User: The target is PCF11 from Saccharomyces cerevisiae.

Target sequence: MDHDTEVIVKDFNSILEELTFNSRPIITTLTKLAEENISCAQYFVDAIESRIEKCMPKQKLYAFYALDSICKNVGSPYTIYFSRNLFNLYKRTYLLVDNTTRTKLINMFKLWLNPNDTGLPLFEGSALEKIEQFLIKASAAALE

Starting minibinder: MTEQEKYAKIKALLARDRAAYERYAALAKELGVEPAKGYDPEIEKSDYDNPSNDEELRELRKELASLKRQIVALLAMN

Modelled complex:
């Protein structure tokens, strides 16, 4: 990693660490960094995925909101890179968070299926199919 | 202005935003008022524009809105 990349990734990580509340200014700044620095995309994806895994359950939703904002506003390559681990990250988060947060995760997932005027899903179909099957199973278990 | 100088200014504004939000959230909790919601995947605008009857809470919301506008303006600069 060259020096310029190290500085940019360090700034992204520093700002991401501050995402401990539902901050539109932080999410907007992370999204702009992602847009301006496509060559760093894999590092930014790794940072967000690591945050989702390691942060407190009450903060995981905010990291998913950063993922959502980046994928909606920048798109490729982020939608491709995030699709790789999206199901595992979503499932593990869903199982750890409270019902209010689960509702917000479900509502966000529904938007991923048909996010814009294109009618195309935001992420790779196989990742979204796995999430859908998981939610159907989780919903059936809750009824029993 | 260099990209480095731009993001140094943005980080300073984000720190001020966090401090203002902490004061806002603490006061809202003390008054039994629901704090503004922030980012929403369905809606692009902030809840900070919602009015409040409490003068100090209203001023804190204005500060948060002003900080957001300053950050967005810096982000729009080349």

Expert: All structures and binding outcomes here are computational predictions, and none has been measured.

User: What happens with Tyr39Asp and Leu75Phe in the binder?

Expert: This design is predicted to bind much more weakly than the start and has no reliable pose. In the binder's loop, Tyr39 packed against target Ile27, Tyr65 and Ser69 and hydrogen-bonded to Asp68. In binder helix 2, Leu75 rested on target Thr28, Thr29 and Lys32. A small, charged aspartate probably cannot replace the ring, but either edit could be responsible.

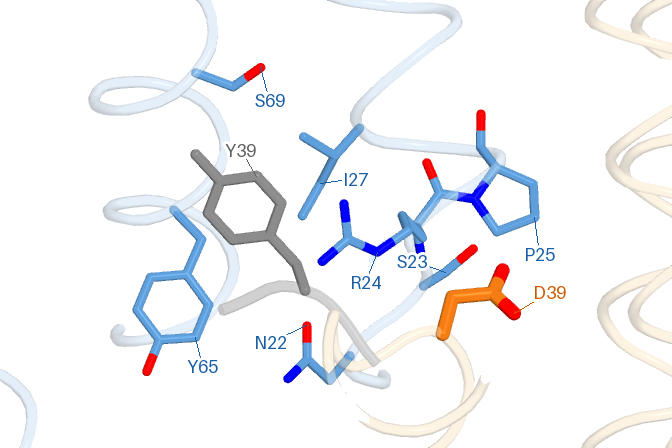
Tyr39Asp is overlaid on the earlier pose, old side chain gray and new orange, with target residues including Ile27, Tyr65 and Ser69 in blue. Only one of the repeated predictions is pictured each time, with dashes for its possible hydrogen bonds; a bond that most other predictions lack is treated as absent in the text.

User: What about Tyr21Ile with Ser46Glu?

Expert: Predicted binding is far weaker, and the binder's placement is uncertain. Tyr21, in helix 1, lay against target Phe21, while the binder's loop residue Ser46 only grazed target Arg24. Losing the contact between two aromatic rings is a plausible cause.

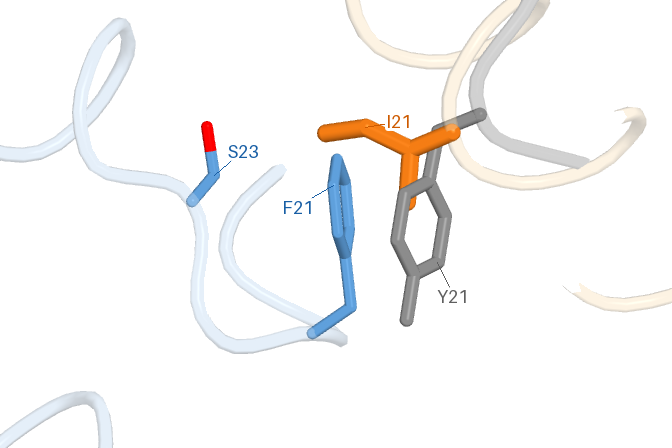
Tyr21Ile is overlaid on the earlier pose beside target Phe21 and Ser23.

User: And Lys45Arg with Ile71Thr?

Expert: The pair is predicted to bind much more weakly, with no dependable pose. Binder Lys45 only brushed target Arg24, and Ile71 in helix 2 just reached target Pro25 and Thr29. Such light contacts do not explain the loss.

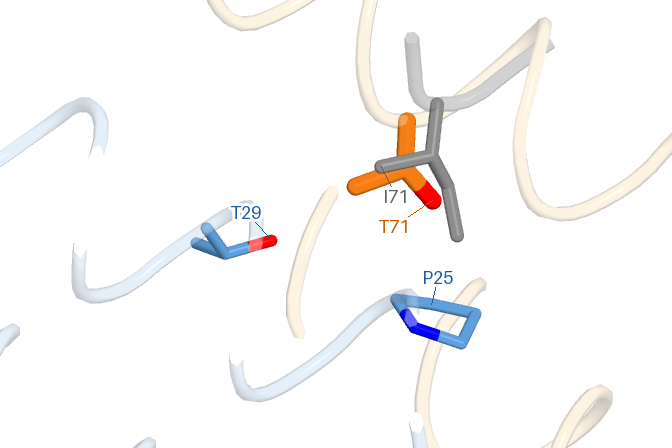
Ile71Thr appears with target Pro25 and Thr29.

User: How do Lys6Tyr and Gly38His fare?

Expert: Much weaker binding is predicted, and the new contacts are unresolved. Tyrosine cannot keep the salt bridge from binder Lys6 to target Glu36. Histidine may also crowd the loop where Gly38 passed target Asn22 and Arg24.

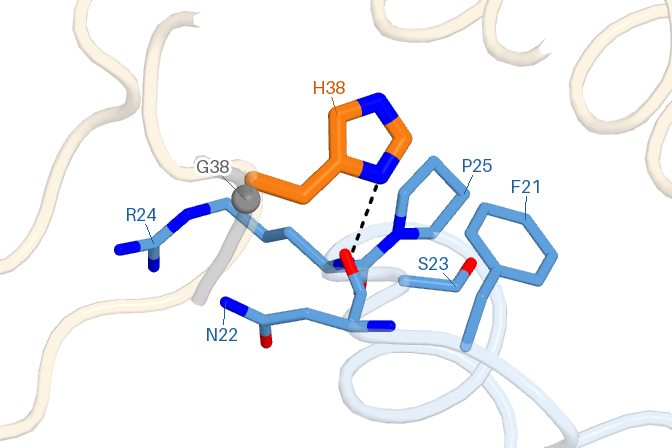
Gly38His is shown with target residues Phe21 through Pro25.

User: What do Asp17Leu and Leu75Lys do?

Expert: They are predicted to weaken binding greatly, leaving no clear pose. Binder Asp17 sat at the edge of target Phe21, Ser23 and Pro25. Lysine at binder position 75 would put a positive charge beside target Lys32, which may repel it, though the edits cannot be separated.

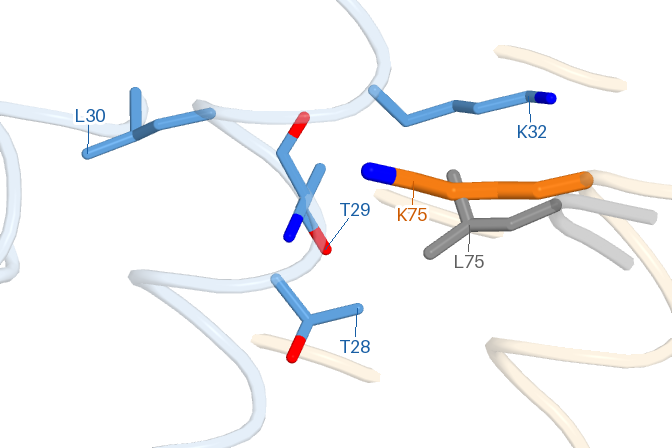
Leu75Lys is overlaid on the earlier pose near target Thr28, Thr29 and Lys32.

User: What about Lys11Arg and Leu14Glu?

Expert: This design is predicted to bind far more weakly, so the start remains the best design so far. No trustworthy pose emerges. Arginine keeps the charge facing target Asp11, so suspicion falls on Leu14Glu, which puts a carboxylate where leucine nestled against the target's nonpolar Ile15, Pro25 and Ile26.

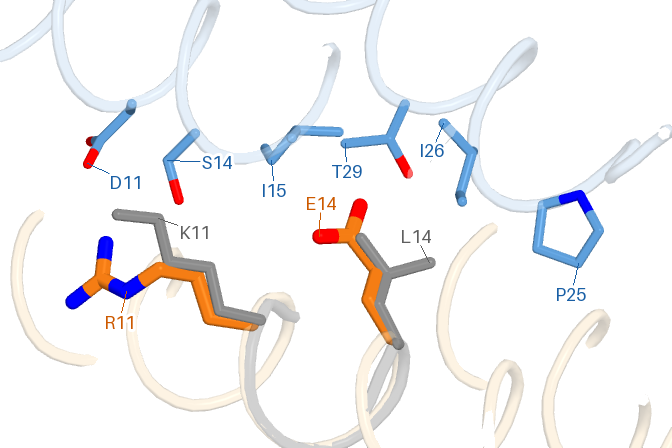
Leu14Glu and Lys11Arg are overlaid on the earlier pose near target Asp11, Ile15, Pro25 and Ile26.

User: And Lys11Arg with Lys68Asp?

Expert: This one is predicted to bind more tightly and becomes the best design so far. Like lysine, Arg11 forms a salt bridge with target Asp11 and lies against Ile15. Position 68 in helix 2, previously without a lasting contact, now grazes target Pro25. These small changes do not explain the gain, but tolerance of Arg11 further implicates Leu14Glu in the previous design.

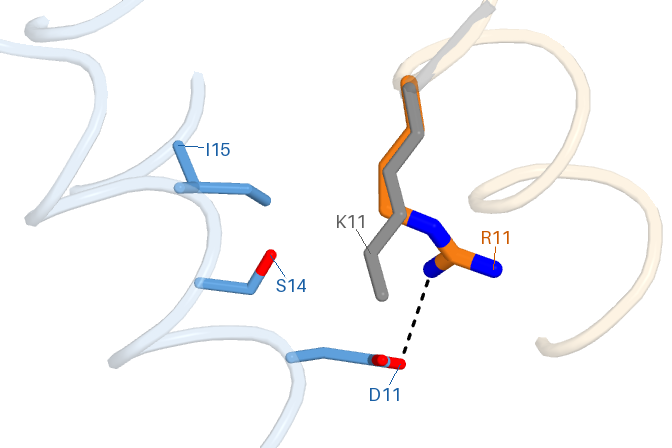
Lys11Arg appears with target Asp11, Ser14 and Ile15.

User: What comes of adding Tyr21Asn and Glu44Gln?

Expert: Binding is predicted to be much weaker, so neither is kept. Binder Asn21 still touches target Phe21, and binder Gln44 retains the backbone hydrogen bond to target Arg24. The contacts leave the drop unexplained, although asparagine offers less packing surface than tyrosine.

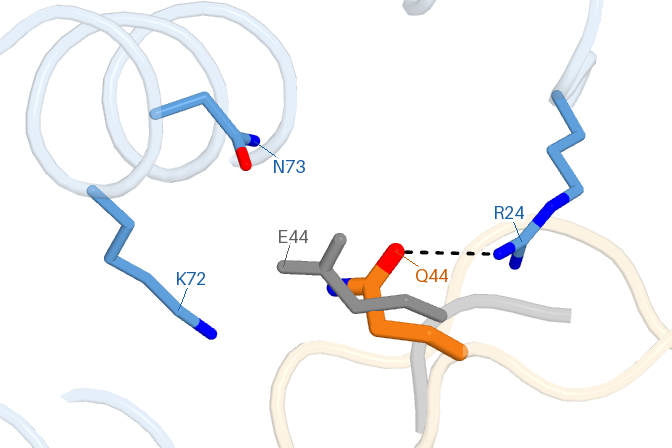
Glu44Gln is shown with target Arg24, Lys72 and Asn73.

User: How about Arg11Asp with Leu75Tyr?

Expert: The design is predicted to bind far more weakly and cannot be placed reliably. The binder's salt bridge to target Asp11 would give way to two facing negative charges, and tyrosine may be too bulky for Leu75's site. Either could hurt.

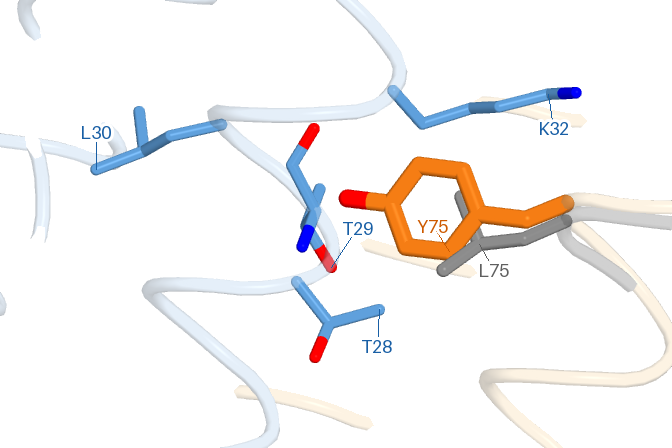
Leu75Tyr is overlaid on the earlier pose by target Thr28, Thr29 and Lys32.

User: What do Arg18Met and Asp40Glu change?

Expert: Predicted binding weakens sharply. In helix 1, Arg18 made a salt bridge to target Glu18 and a hydrogen bond to Thr20. Methionine lies against target Glu18 and Phe21 but makes neither bond, the likely cost. Binder position 40 still skims target Arg24, and binder Ile10 gains packing against target Thr29.

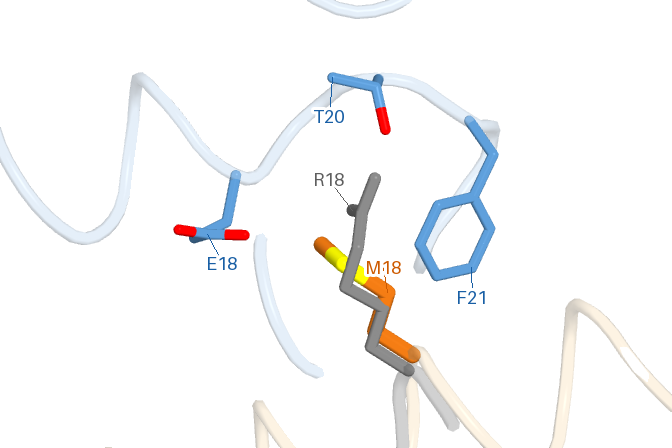
Arg18Met appears with target Glu18, Thr20 and Phe21.

User: And Arg11His with Leu75Ile?

Expert: Together they are predicted to bind much more weakly, without a settled pose. Histidine, shorter and mostly neutral, is probably a poor partner for target Asp11. Isoleucine branches closer to the backbone than leucine and may fit less well against target Thr28 and Thr29.

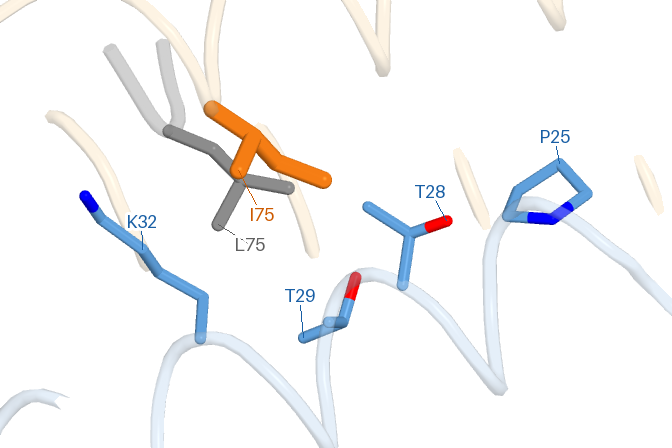
Leu75Ile is shown with target Pro25, Thr28, Thr29 and Lys32.

User: What about Ile10Leu and Arg18Tyr?

Expert: Far weaker binding is predicted, with the pose in doubt. Binder Ile10 had only a glancing contact with target Thr29, so the likelier cause is that tyrosine cannot replace arginine's charge pairing with target Glu18.

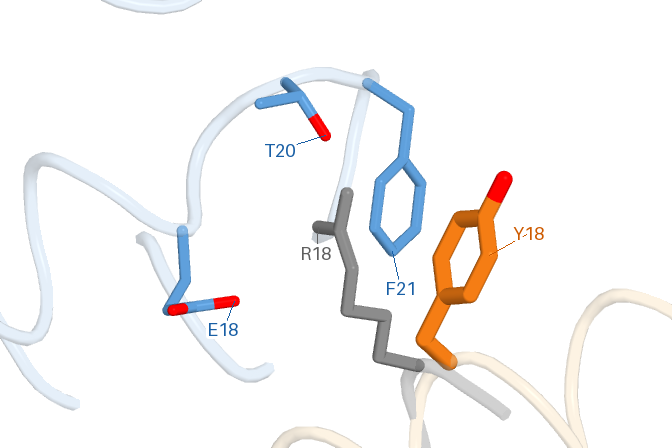
Arg18Tyr appears beside target Glu18, Thr20 and Phe21.

User: How do Lys37Pro and Ser46Gly fare?

Expert: The design is predicted to bind more tightly, and both loop edits carry forward. Pro37 just reaches target Asn22, where lysine had no persistent contact. Gly46 gives up serine's faint touch on target Arg24, and binder Tyr7 loses packing against target Thr29. The contacts do not account for the gain; rigid proline or flexible glycine may favor a suitable loop shape.

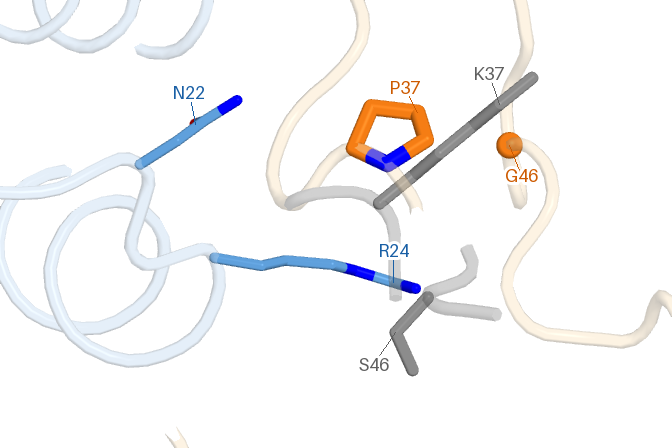
Lys37Pro and Ser46Gly are shown with target Asn22 and Arg24.

User: What happens with Glu3Lys and Tyr39Phe?

Expert: Tighter binding is predicted, making this the best design so far. Glu3Lys removes a negative charge near target Glu36, possibly easing repulsion. Phe39 loses the hydroxyl's hydrogen bonds to target Asp68 and Ser69, but keeps the ring's packing and adds target Arg24. Binder Glu44 also gains a salt bridge to target Lys72. The hydroxyl seems dispensable, though neither edit can take sole credit.

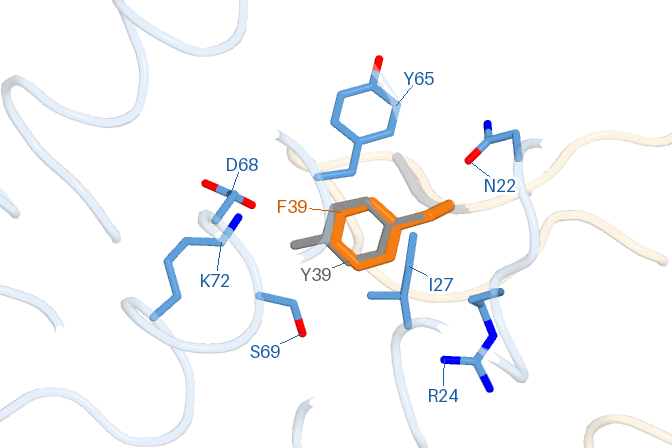
Tyr39Phe appears among target Arg24, Ile27, Tyr65, Asp68 and Ser69.

User: And Ala36Glu with Ile71Val?

Expert: This pair is predicted to bind more tightly and is kept. Unlike alanine, binder Glu36 reaches from the loop to lie against target Asn22 and hydrogen-bond to Tyr62, while binder Val71 preserves packing with target Pro25. Binder Asp17 gains contacts with target Phe21 and Ser23, and binder Pro37 a backbone hydrogen bond to target Asn22. These may outweigh the loss of the salt bridge to target Lys72.

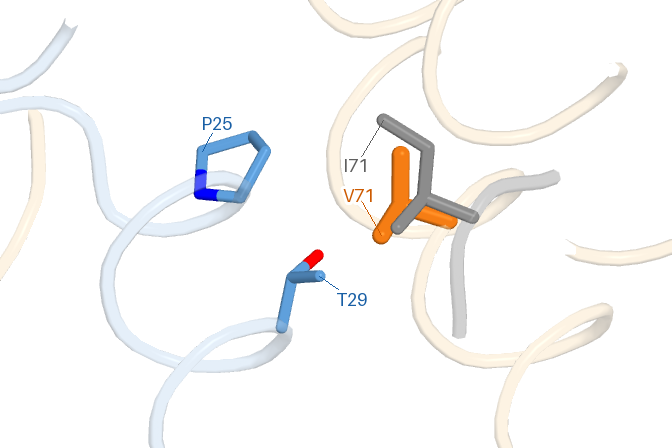
Ile71Val is shown beside target Pro25 and Thr29.

User: What about Glu44Gln and Arg69Glu?

Expert: Predicted binding is about the same, so neither is kept. Gln44 adds hydrogen bonds to target Asp68 and Asn73 and packing against Lys72, while binder position 69 stays out of contact. Binder Pro37, Pro41 and Tyr48 lose contacts with target Asn22, Met108 and Arg24, respectively, perhaps cancelling the gains.

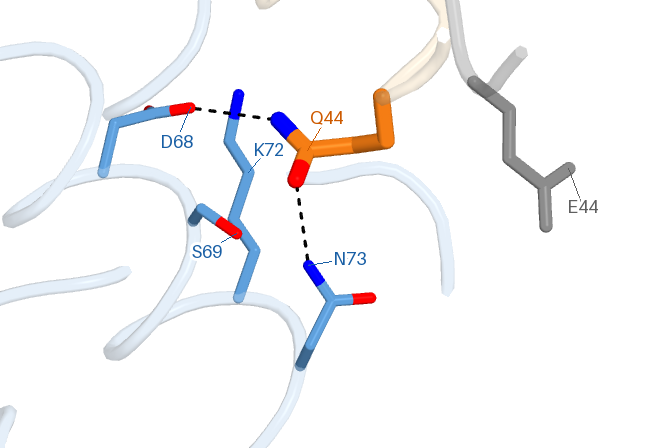
Glu44Gln appears with target Asp68, Ser69, Lys72 and Asn73.

User: How do Ile10Gln and Leu75Phe do?

Expert: The design is predicted to bind much more weakly. Gln10 rests on target Thr29, and binder Phe75 leaves target Thr28 and reaches Leu33 and Glu36. Binder Tyr7 loses its hold on those same two residues, and binder Arg11 loses its salt bridge. Helix 2 gains other contacts, but the larger ring may displace helix 1.

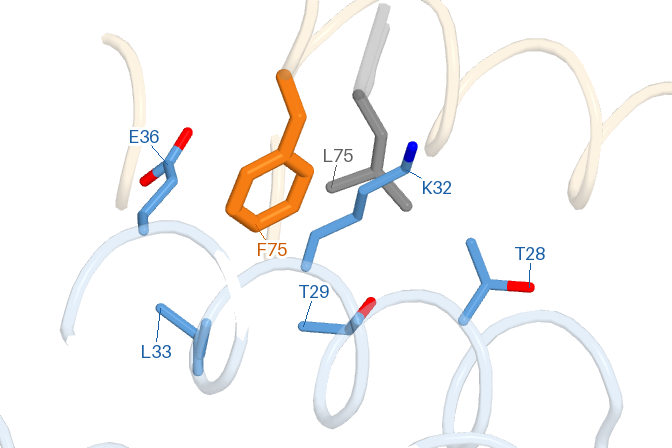
Leu75Phe is shown with target Thr28, Thr29, Lys32, Leu33 and Glu36.

User: What do Tyr21Asn and Glu44Gln do on the best design so far?

Expert: They are predicted to weaken binding and are dropped. Asn21 still meets target Phe21, and Gln44 again reaches target Asp68, Lys72 and Asn73, but binder Glu36 and Pro37 lose their bonds to the target. Since Glu44Gln with Arg69Glu changed little, losing Tyr21's ring is the likelier cause.

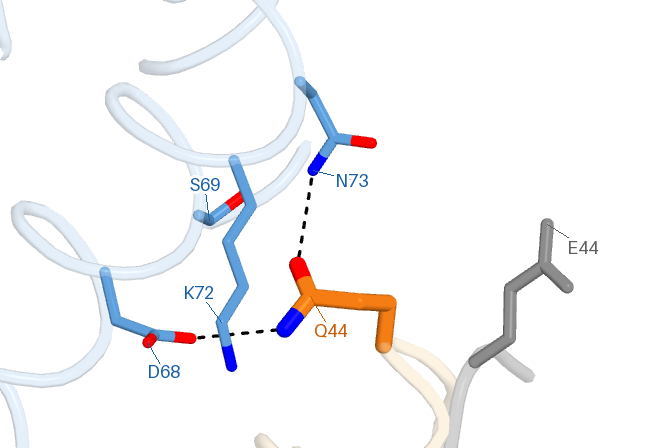
Glu44Gln is drawn beside target Asp68, Lys72 and Asn73.

User: And Gln4Lys with Pro35Glu?

Expert: Predicted binding is essentially unchanged, and the edits are not carried forward. Neither position, in helix 1 or the loop, makes a lasting target contact before or after.

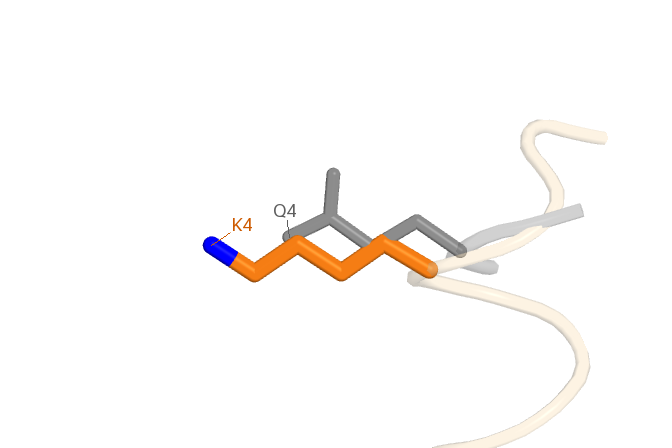
Gln4Lys is shown with no target residue close enough to draw.

User: Which design is best overall?

Expert: It combines Glu3Lys, Lys11Arg, Ala36Glu, Lys37Pro, Tyr39Phe, Ser46Gly, Lys68Asp and Ile71Val. It is predicted to bind far more tightly than the start, with a confidently modelled interface.

Final sequence: MTKQEKYAKIRALLARDRAAYERYAALAKELGVEPEPGFDPEIEKGDYDNPSNDEELRELRKELASLDRQVVALLAMN

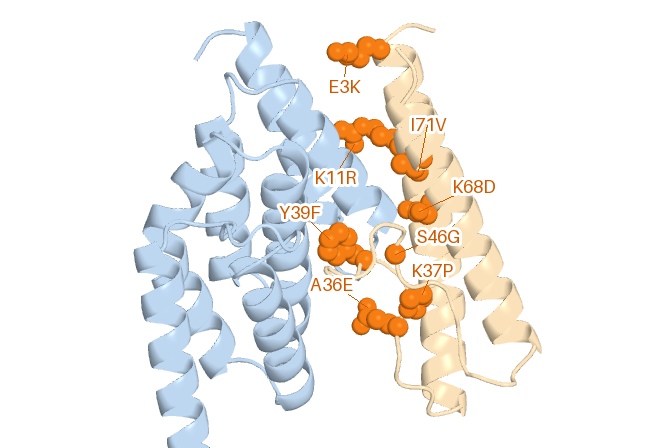
The final complex shows the target in pale blue, the binder in pale orange and side chains changed from the start as orange spheres.

User: What does this target want from a binder?

Expert: Edits came in pairs, so preferences at single positions are inferences. On helix 1, the predictions favor positive side chains at 11 and 18, facing target Asp11 and Glu18. They also favor leucine at 14 against target Pro25 and Ile26, and an aromatic ring at 21 against target Phe21. Binder Tyr7, never edited, holds target Leu33 and Glu36.

In the loop, they favor an aromatic ring at 39 against target Ile27, Tyr65 and Ser69, glutamate at 36 reaching target Tyr62, and proline at 37 with glycine at 46. On helix 2, they favor aspartate at 68, which ends up in a salt bridge with target Arg24, a nonpolar side chain at 71 on target Pro25, and leucine at 75 against target Thr28, Thr29 and Lys32.

The predictions argue against acidic residues at binder positions 11, 14 and 39, and against removing the charge at 18 or the ring at 21. Every design replacing Leu75, even with isoleucine, is predicted to bind much more weakly.